User: An aspartate on a target strand faces an arginine from my nanobody. The target is a SnoaL-like domain-containing protein from Colletotrichum.

Target: MDRLAATEGVEPHDSYSRMEPFSASETAIERDLRLRIRDFYRTSDRRDQDERWLDFYTPGARAKVGAQEGETRENIRQLRTAMWSTVSARKHWLTSVVGSATEKGVHVMLRGGVRRKGLDGSEDVFSWAGSAEWVRQDGEWRMDAYRVWLDPWTEIEGELPAVSHF

Starting nanobody: QVQLVESGGALVQPGGSLRLSCAASGFTISGIGFRWYRQAPGKEREWVAYINAGGSYKSYEDSVKGRFTISRDDARNTVYLQMNSLKPEDTAVYYCAKQDPELVPLGAWSWGQGTQVTVSS

This is the structural model for those sequences.
Amino acid sequence: MDRLAATEGVEPHDSYSRMEPFSASETAIERDLRLRIRDFYRTSDRRDQDERWLDFYTPGARAKVGAQEGETRENIRQLRTAMWSTVSARKHWLTSVVGSATEKGVHVMLRGGVRRKGLDGSEDVFSWAGSAEWVRQDGEWRMDAYRVWLDPWTEIEGELPAVSHF
Amino acid sequence: QVQLVESGGALVQPGGSLRLSCAASGFTISGIGFRWYRQAPGKEREWVAYINAGGSYKSYEDSVKGRFTISRDDARNTVYLQMNSLKPEDTAVYYCAKQDPELVPLGAWSWGQGTQVTVSS
């Protein structure tokens, strides 16, 4: 089993690598989840990674981004296709991730931002908050539910991450 | 009734300046990002500038960088495009456009009828 985040060479300024441990006594399984979440956003920002991106969801998962939603992997695929239909590049970054144990896994709350370049050459930025229900399925962390609230009221501090690939 | 009304377009000589206004009515622009687009005759509409909801991030198409400045005045419910060092190739109808945060994933935008800028000697 490859630990993708551990093998890809984490950069000190990589927006995906700014996650903190869930606790001072973080277990190896919790660390795997934290790295899985990082890998989810890294994969999310790559247009050519649809099947890998969908593997972060359980077969019956639900996802909602703003007003757009999908239930099951196939409908979630359609949501991703729609989101990429006007975008040539995008880059997420995380500012906060907090997890709380559940009976089936971990409930995660997130904050971050996203920078996008449109097919028309435009550029925009949003901050966002999200929630996810992560569960163990077939030895792997997957989401049963993922929700993102987009926040157009963004206070930008410091230099934004580069949109370096895509 | 949500409305964006562009104004300030005129005939100017090369090297001149104009300030375009995009007055919003039927909603408060606070919390909404804005863009300017332009469309020259026989050409596709092209993006010119963007300002985020807080005004802290601005971006520009390469050919207008250093010459154009997007700004917002939330108290007056208006977005502006200051255009300096105007060139004949800036001749176009200029449109402002607003974001809808719930529809941003699909790239939906709303814009007005535009204002004509003509740069000619």
């Amino acid at each position: 089993m490859d630990r993708l985040a551990a093998t890809e060479g984490v950069e000190p300024h990589d927006s995906y690598s700014r996650m903190e441990p869930f606790s001072a006594s973080e277990t190896a399984i919790e660390r795997d989840l934290r790295l899985r979440i990082r890998d989810f956003y890294r994969t999310s920002d790559r247009r050519d990674q649809d099947e890998r991106w969908l593997d972060f969801y359980t077969p019956g998962a639900r996802a909602k981004v703003g007003a757009q939603e999908g239930e099951t992997r196939e409908n979630i695929r359609q949501l991703r296709t729609a989101m990429w239909s006007t975008v040539s590049a995008r880059k997420h970054w995380l500012t906060s991730v907090v997890g709380s144990a559940t009976e089936k896994g971990v409930h995660v709350m997130l904050r971050g931002g996203v920078r996008r370049k449109g097919l028309d050459g435009s550029e925009d930025v949003f901050s966002w908050a999200g929630s996810a229900e992560w569960v163990r399925q077939d030895g792997e962390w997957r989401m049963d539910a993922y929700r993102v609230w987009l926040d157009p009221w963004t206070e930008i501090e410091g230099e934004l991450p580069a949109v370096s690939h895509f | 009734q949500v409305q964006l009304v562009e104004s300030g377009g005129a005939l100017v000589q090369p090297g001149g300046s104009l300030r375009l206004s995009c007055a919003a009515s039927g909603f408060t622009i606070s919390g909404i990002g804005f863009r300017w687009y332009r469309q020259a005759p026989g050409k596709e509409r092209e993006w010119v500038a963007y300002i985020n909801a807080g005004g802290s991030y601005k971006s520009y198409e390469d050919s207008v960088k250093g010459r154009f400045t997007i700004s917002r005045d939330d108290a007056r419910n208006t977005v502006y495009l200051q255009m300096n060092s105007l060139k004949p190739e800036d001749t176009a109808v200029y449109y402002c456009a607003k974001q809808d945060p719930e529809l941003v994933p699909l790239g939906a935008w709303s814009w007005g009828q535009g204002t004509q800028v003509t740069v000619s000697s």

How do they meet?

Model: That pair is a salt bridge between target Asp124 and binder Arg35, in CDR1. CDR2 lies along the same strand and the target loop around Trp153, while CDR3 reaches target Met83, Phe126 and Leu150. All structures and binding outcomes here are a model's predictions, with nothing measured.

User: What does P105G do?

Model: It is computed to be unfavorable. Pro105 in CDR3 rests against target Gln68, Met83 and Leu150, and the mutant has no reliable placement. Glycine probably gives up both nonpolar contact and loop stiffness.

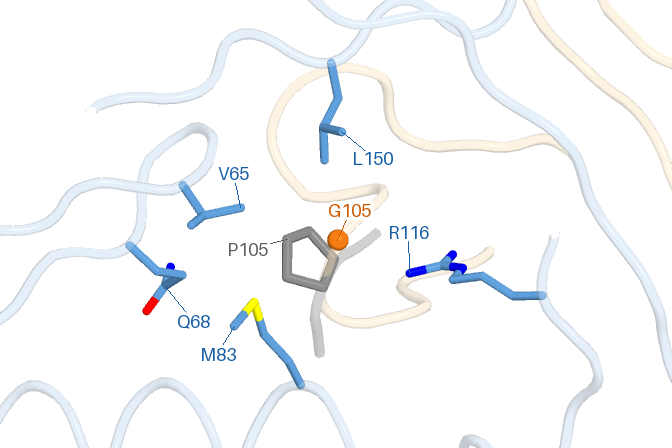
P105G is shown with the old side chain gray, the new residue orange, and target residues including Met83 and Leu150 blue. Each close-up shows one of several predicted models, with close polar atoms joined by dashes; the text counts only contacts that most of the models share.

User: And S56I?

Model: This edit is computed to be neutral. Ser56 in CDR2 hydrogen-bonds to the backbone of target Thr154 and Ile156, whereas isoleucine makes no lasting contact. Those bonds appear dispensable.

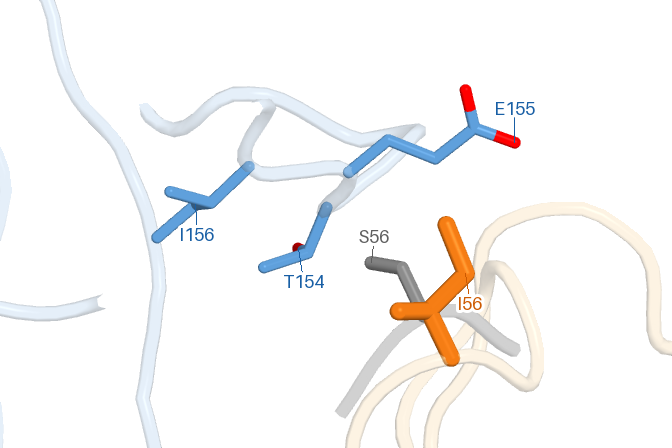
S56I appears beside target Thr154, Glu155 and Ile156.

User: What about G107T?

Model: The computed result is essentially unchanged. Gly107 in CDR3 only grazes target Thr86, and threonine finds no steady partner. A few CDR2 packing contacts lapse at no evident cost.

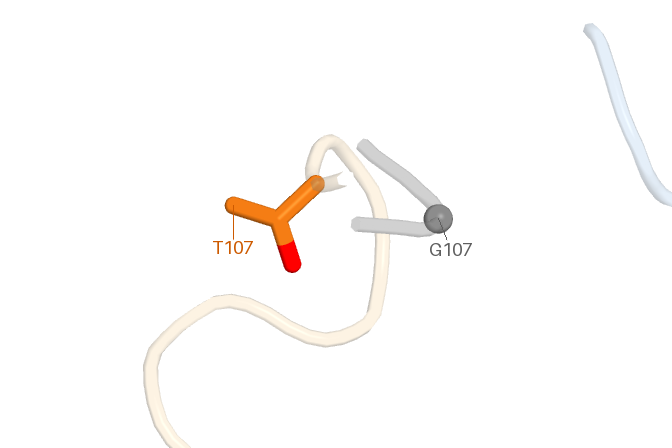
G107T is shown with the old binder overlaid on the new pose and no target residue close enough to draw.

User: How does S56N/S59G/G107E fare?

Model: The combination is computed to be unfavorable, and its pose is uncertain. Besides changing positions 56 and 107, it removes CDR2's Ser59, which hydrogen-bonds to the backbone of target Glu123. That loss or the added charge could matter, but neither is isolated.

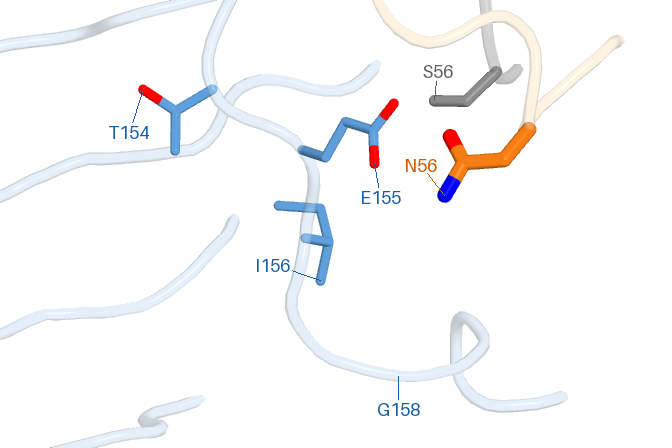
S56N is drawn near target Thr154, Glu155 and Ile156.

User: And S56M/Y57M/W109K?

Model: This mutant is computed to be unfavorable. Tyr57 in CDR2 hydrogen-bonds to target Glu123 and lies against Val125 and Leu160, while CDR3's Trp109 only brushes target Asp124. With no dependable new pose, losing the tyrosine ring is just a plausible cause.

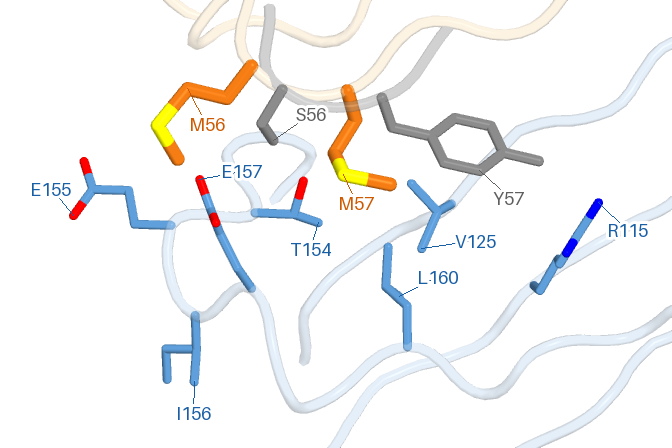
Y57M and S56M appear with target Val125, Ile156 and Leu160.

User: What happens with R35L/P105Y/L106Y?

Model: It is computed to be strongly unfavorable. Leucine cannot keep the salt bridge to target Asp124, and bulky tyrosines replace the CDR3 residues nestled against target Gln68. The mutant cannot be placed confidently, so lost charge pairing and crowding both remain possible.

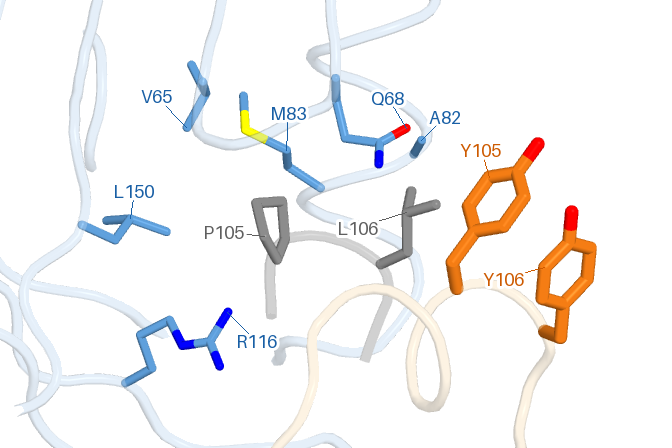
P105Y and L106Y are overlaid on the earlier pose, near target Gln68, Met83 and Leu150.

User: What about A53W alone?

Model: Tryptophan there is computed to be unfavorable, so the start remains the working design. Ala53 in CDR2 sits against target Pro152 and Trp153. No clear pose emerges for the mutant, perhaps because the large ring lacks room.

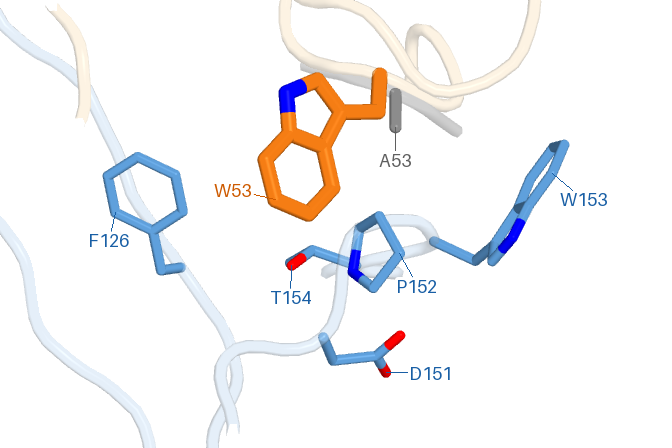
A53W is shown with target Phe126, Pro152 and Trp153.

User: And A53G/G54S/G107N?

Model: Together these are computed to be favorable, and the mutant becomes the working design. Gly53 gives up alanine's packing, but Ser54 gains a hydrogen bond to the backbone of target Thr154. Asn107 packs against target Thr86 and bonds to its backbone, and the backbone of binder Leu106 also bonds to Thr86. Short polar side chains may suit these exposed backbone groups, though no edit earns the credit alone.

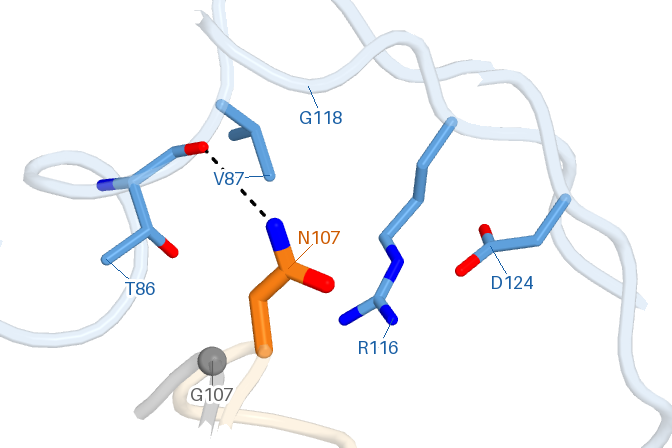
G107N appears with target Thr86, Val87 and Arg116.

User: From there, what does G31P/I32L/N107S do?

Model: It is computed to be unfavorable. In CDR1, Pro31 gains contact with target Trp153, while position 32 stays unengaged. Ser107 loses asparagine's hold on target Thr86, and binder Val104 loses target Arg116 and Phe126. The CDR3 losses seem to outweigh the gains elsewhere.

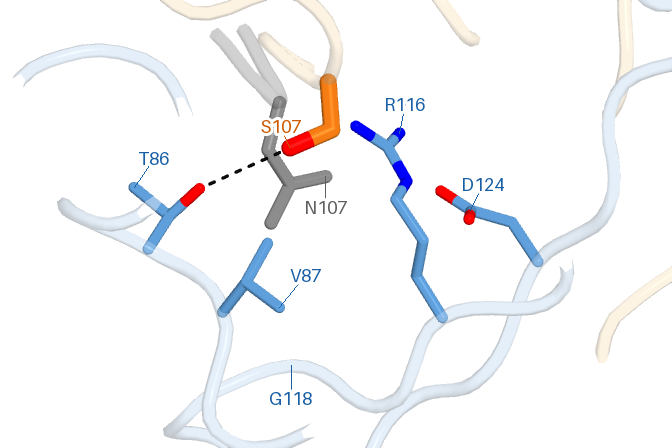
N107S is drawn near target Thr86, Val87 and Arg116.

User: How about S56N/Y57V/S59N?

Model: This set is computed to be highly unfavorable, with no trustworthy pose. In the working design, Ser56 hardly meets the target, but Tyr57 covers target Asp124, Val125 and Leu160, and Ser59 bonds to the backbone of target Glu123. The latter two edits are the likelier causes.

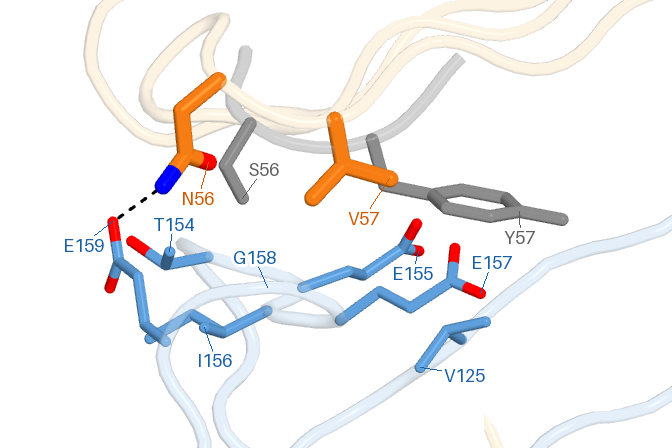
Y57V and S56N appear beside target Val125, Thr154 and Ile156.

User: And Y50M/N52Q/Y57E?

Model: These CDR2 edits are computed to be strongly unfavorable. Binder Tyr50 lies on target Asp124 and hydrogen-bonds to the Val125 backbone, while binder Asn52 makes only glancing contact. The new arrangement is unresolved, but removing both tyrosine rings and adding a carboxylate near target Glu123 and Asp124 probably suits this acidic strand poorly.

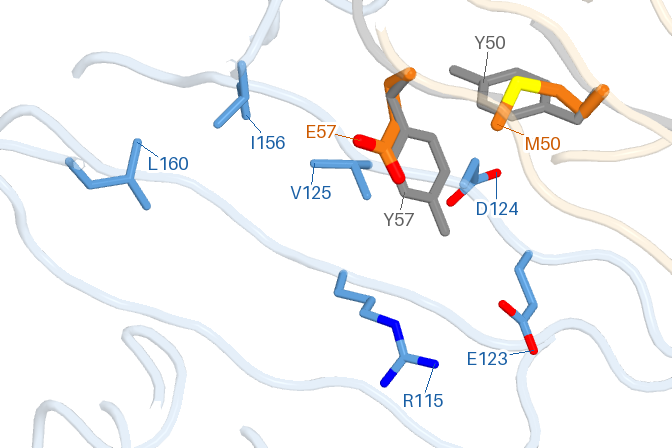
Y57E and Y50M are shown with target Glu123, Asp124 and Val125.

User: What does Q99E do?

Model: It is computed to be favorable and joins the working design. Gln99 in CDR3 skims target Arg116 and Asp124, whereas glutamate settles against Phe126 and Pro152. Binder Pro101 gains packing on target Pro152, and binder Asn107 bonds to target Arg116, although hydrogen bonds from binder Arg35, Glu102 and Leu106 drop out. Glu99 forms no salt bridge, so the benefit may come from a better-seated loop.

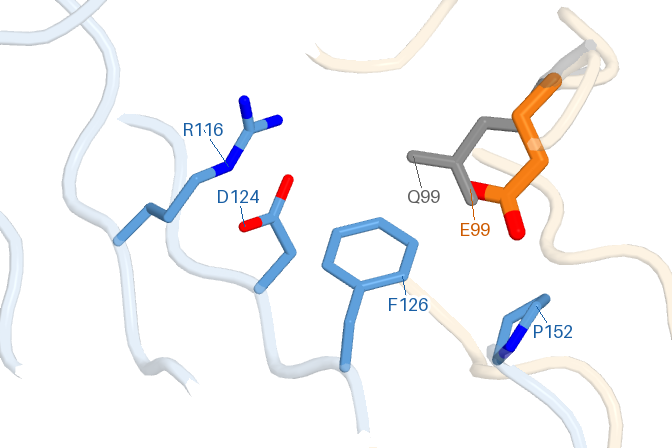
Q99E appears among target Arg116, Asp124, Phe126 and Pro152.

User: What if S54G restores that glycine?

Model: The edit is computed to be neutral, and Ser54 stays. Serine now leans on target Trp153, while glycine just reaches Thr154. This side chain seems to contribute little here.

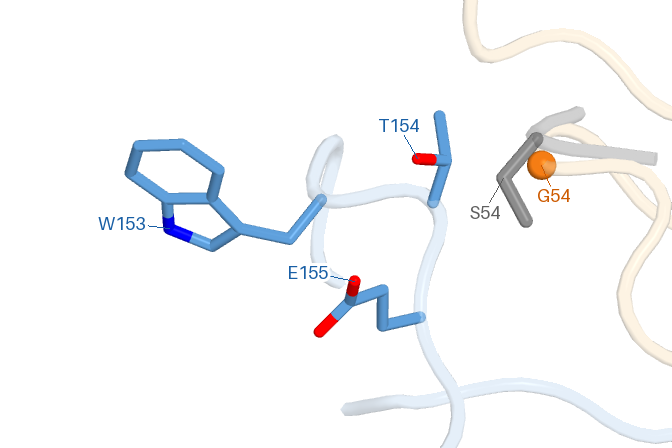
S54G is drawn beside target Trp153, Thr154 and Glu155.

User: And G53A?

Model: No real change is computed, so Gly53 stays. Either residue only brushes target Pro152, although with alanine, binder Ser54 regains its bond to target Thr154. Both reversions hint that Asn107 matters most in A53G/G54S/G107N, but they are made with Glu99 present.

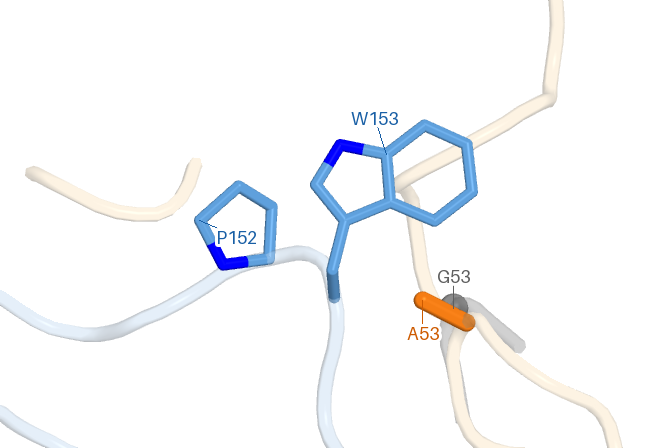
G53A appears next to target Pro152 and Trp153.

User: How does N52D/S59D/P101G fare?

Model: It is computed to be unfavorable by a wide margin. It replaces Ser59, which bonds to target Glu123, and Pro101, which rests on target Pro152. No convincing pose results. Aspartates may be repelled by the acidic strand, and glycine may loosen CDR3.

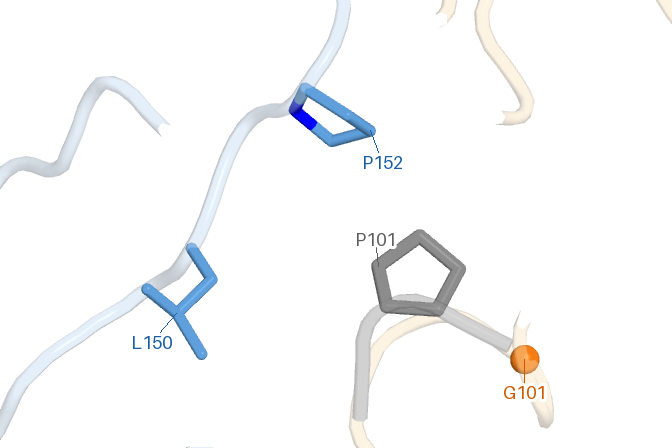
P101G is overlaid on the earlier pose beside target Leu150 and Pro152.

User: What about G53H/S59D/P105I?

Model: This mutant is computed to be very unfavorable, and its placement is unclear. Pro105 in the working design fits against target Val65, Met83 and Leu150, with a backbone hydrogen bond to Thr86. Isoleucine is nonpolar too but lacks proline's ring. Bulk at 53 or charge at 59 could equally be responsible.

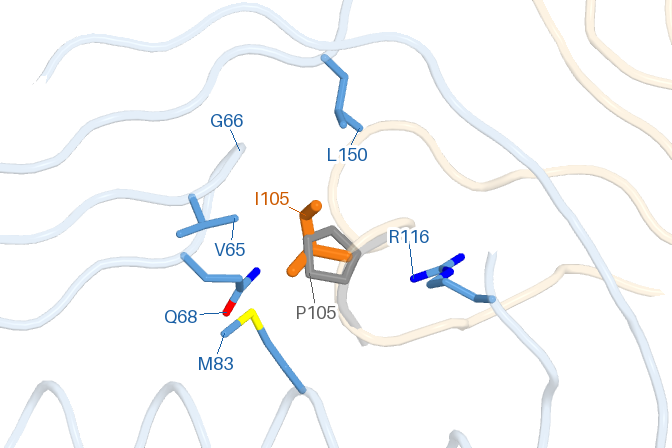
P105I is shown with target Val65, Met83 and Leu150.

User: And Y57N?

Model: On its own, it is computed to be strongly unfavorable. Tyr57 spans target Asp124, Val125 and Leu160, and the mutant finds no reliable pose. A small amide presumably cannot cover that surface, which fits the setbacks in mutants carrying methionine, valine or glutamate here.

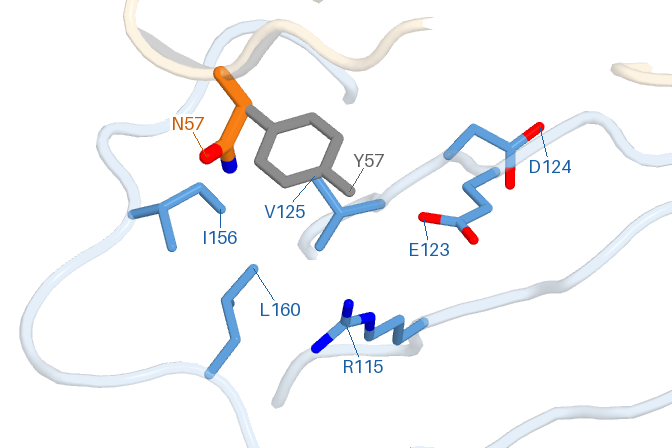
Y57N is overlaid on the earlier pose near target Asp124, Val125 and Leu160.

User: Which design ranks highest overall?

Model: The working design carrying A53G/G54S/Q99E/G107N does. Its binding is computed to be far more favorable than the start's, with moderate confidence in the modelled interface.

Final nanobody: QVQLVESGGALVQPGGSLRLSCAASGFTISGIGFRWYRQAPGKEREWVAYINGSGSYKSYEDSVKGRFTISRDDARNTVYLQMNSLKPEDTAVYYCAKEDPELVPLNAWSWGQGTQVTVSS

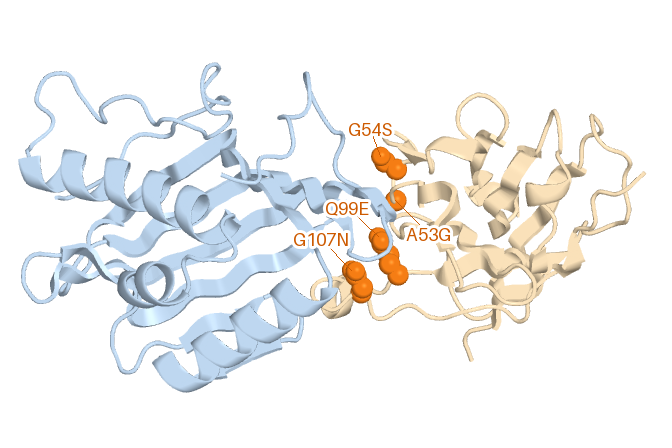
The whole final complex shows the target pale blue, the binder pale orange, and side chains that differ from the start as orange spheres.

User: What does this target want from a binder?

Model: Along the target strand from Glu123 to Val125, the predictions favor an aromatic ring at binder position 57. Binder Tyr50 and Ser59 supply backbone-directed hydrogen bonds, and Arg35 pairs with target Asp124, though no mutant isolates these three. In CDR3, the predictions favor proline at 105 against target Met83 and Leu150, glutamate at 99 beside target Phe126 and Pro152, and probably asparagine at 107 for target Thr86 and Arg116.

Binder positions 54 and 56 look more forgiving, while 53 does best kept small. The predictions argue against replacing Tyr57 or Pro105, against bulk at 53 and, less certainly, against acidic CDR2 side chains facing target Glu123 and Asp124.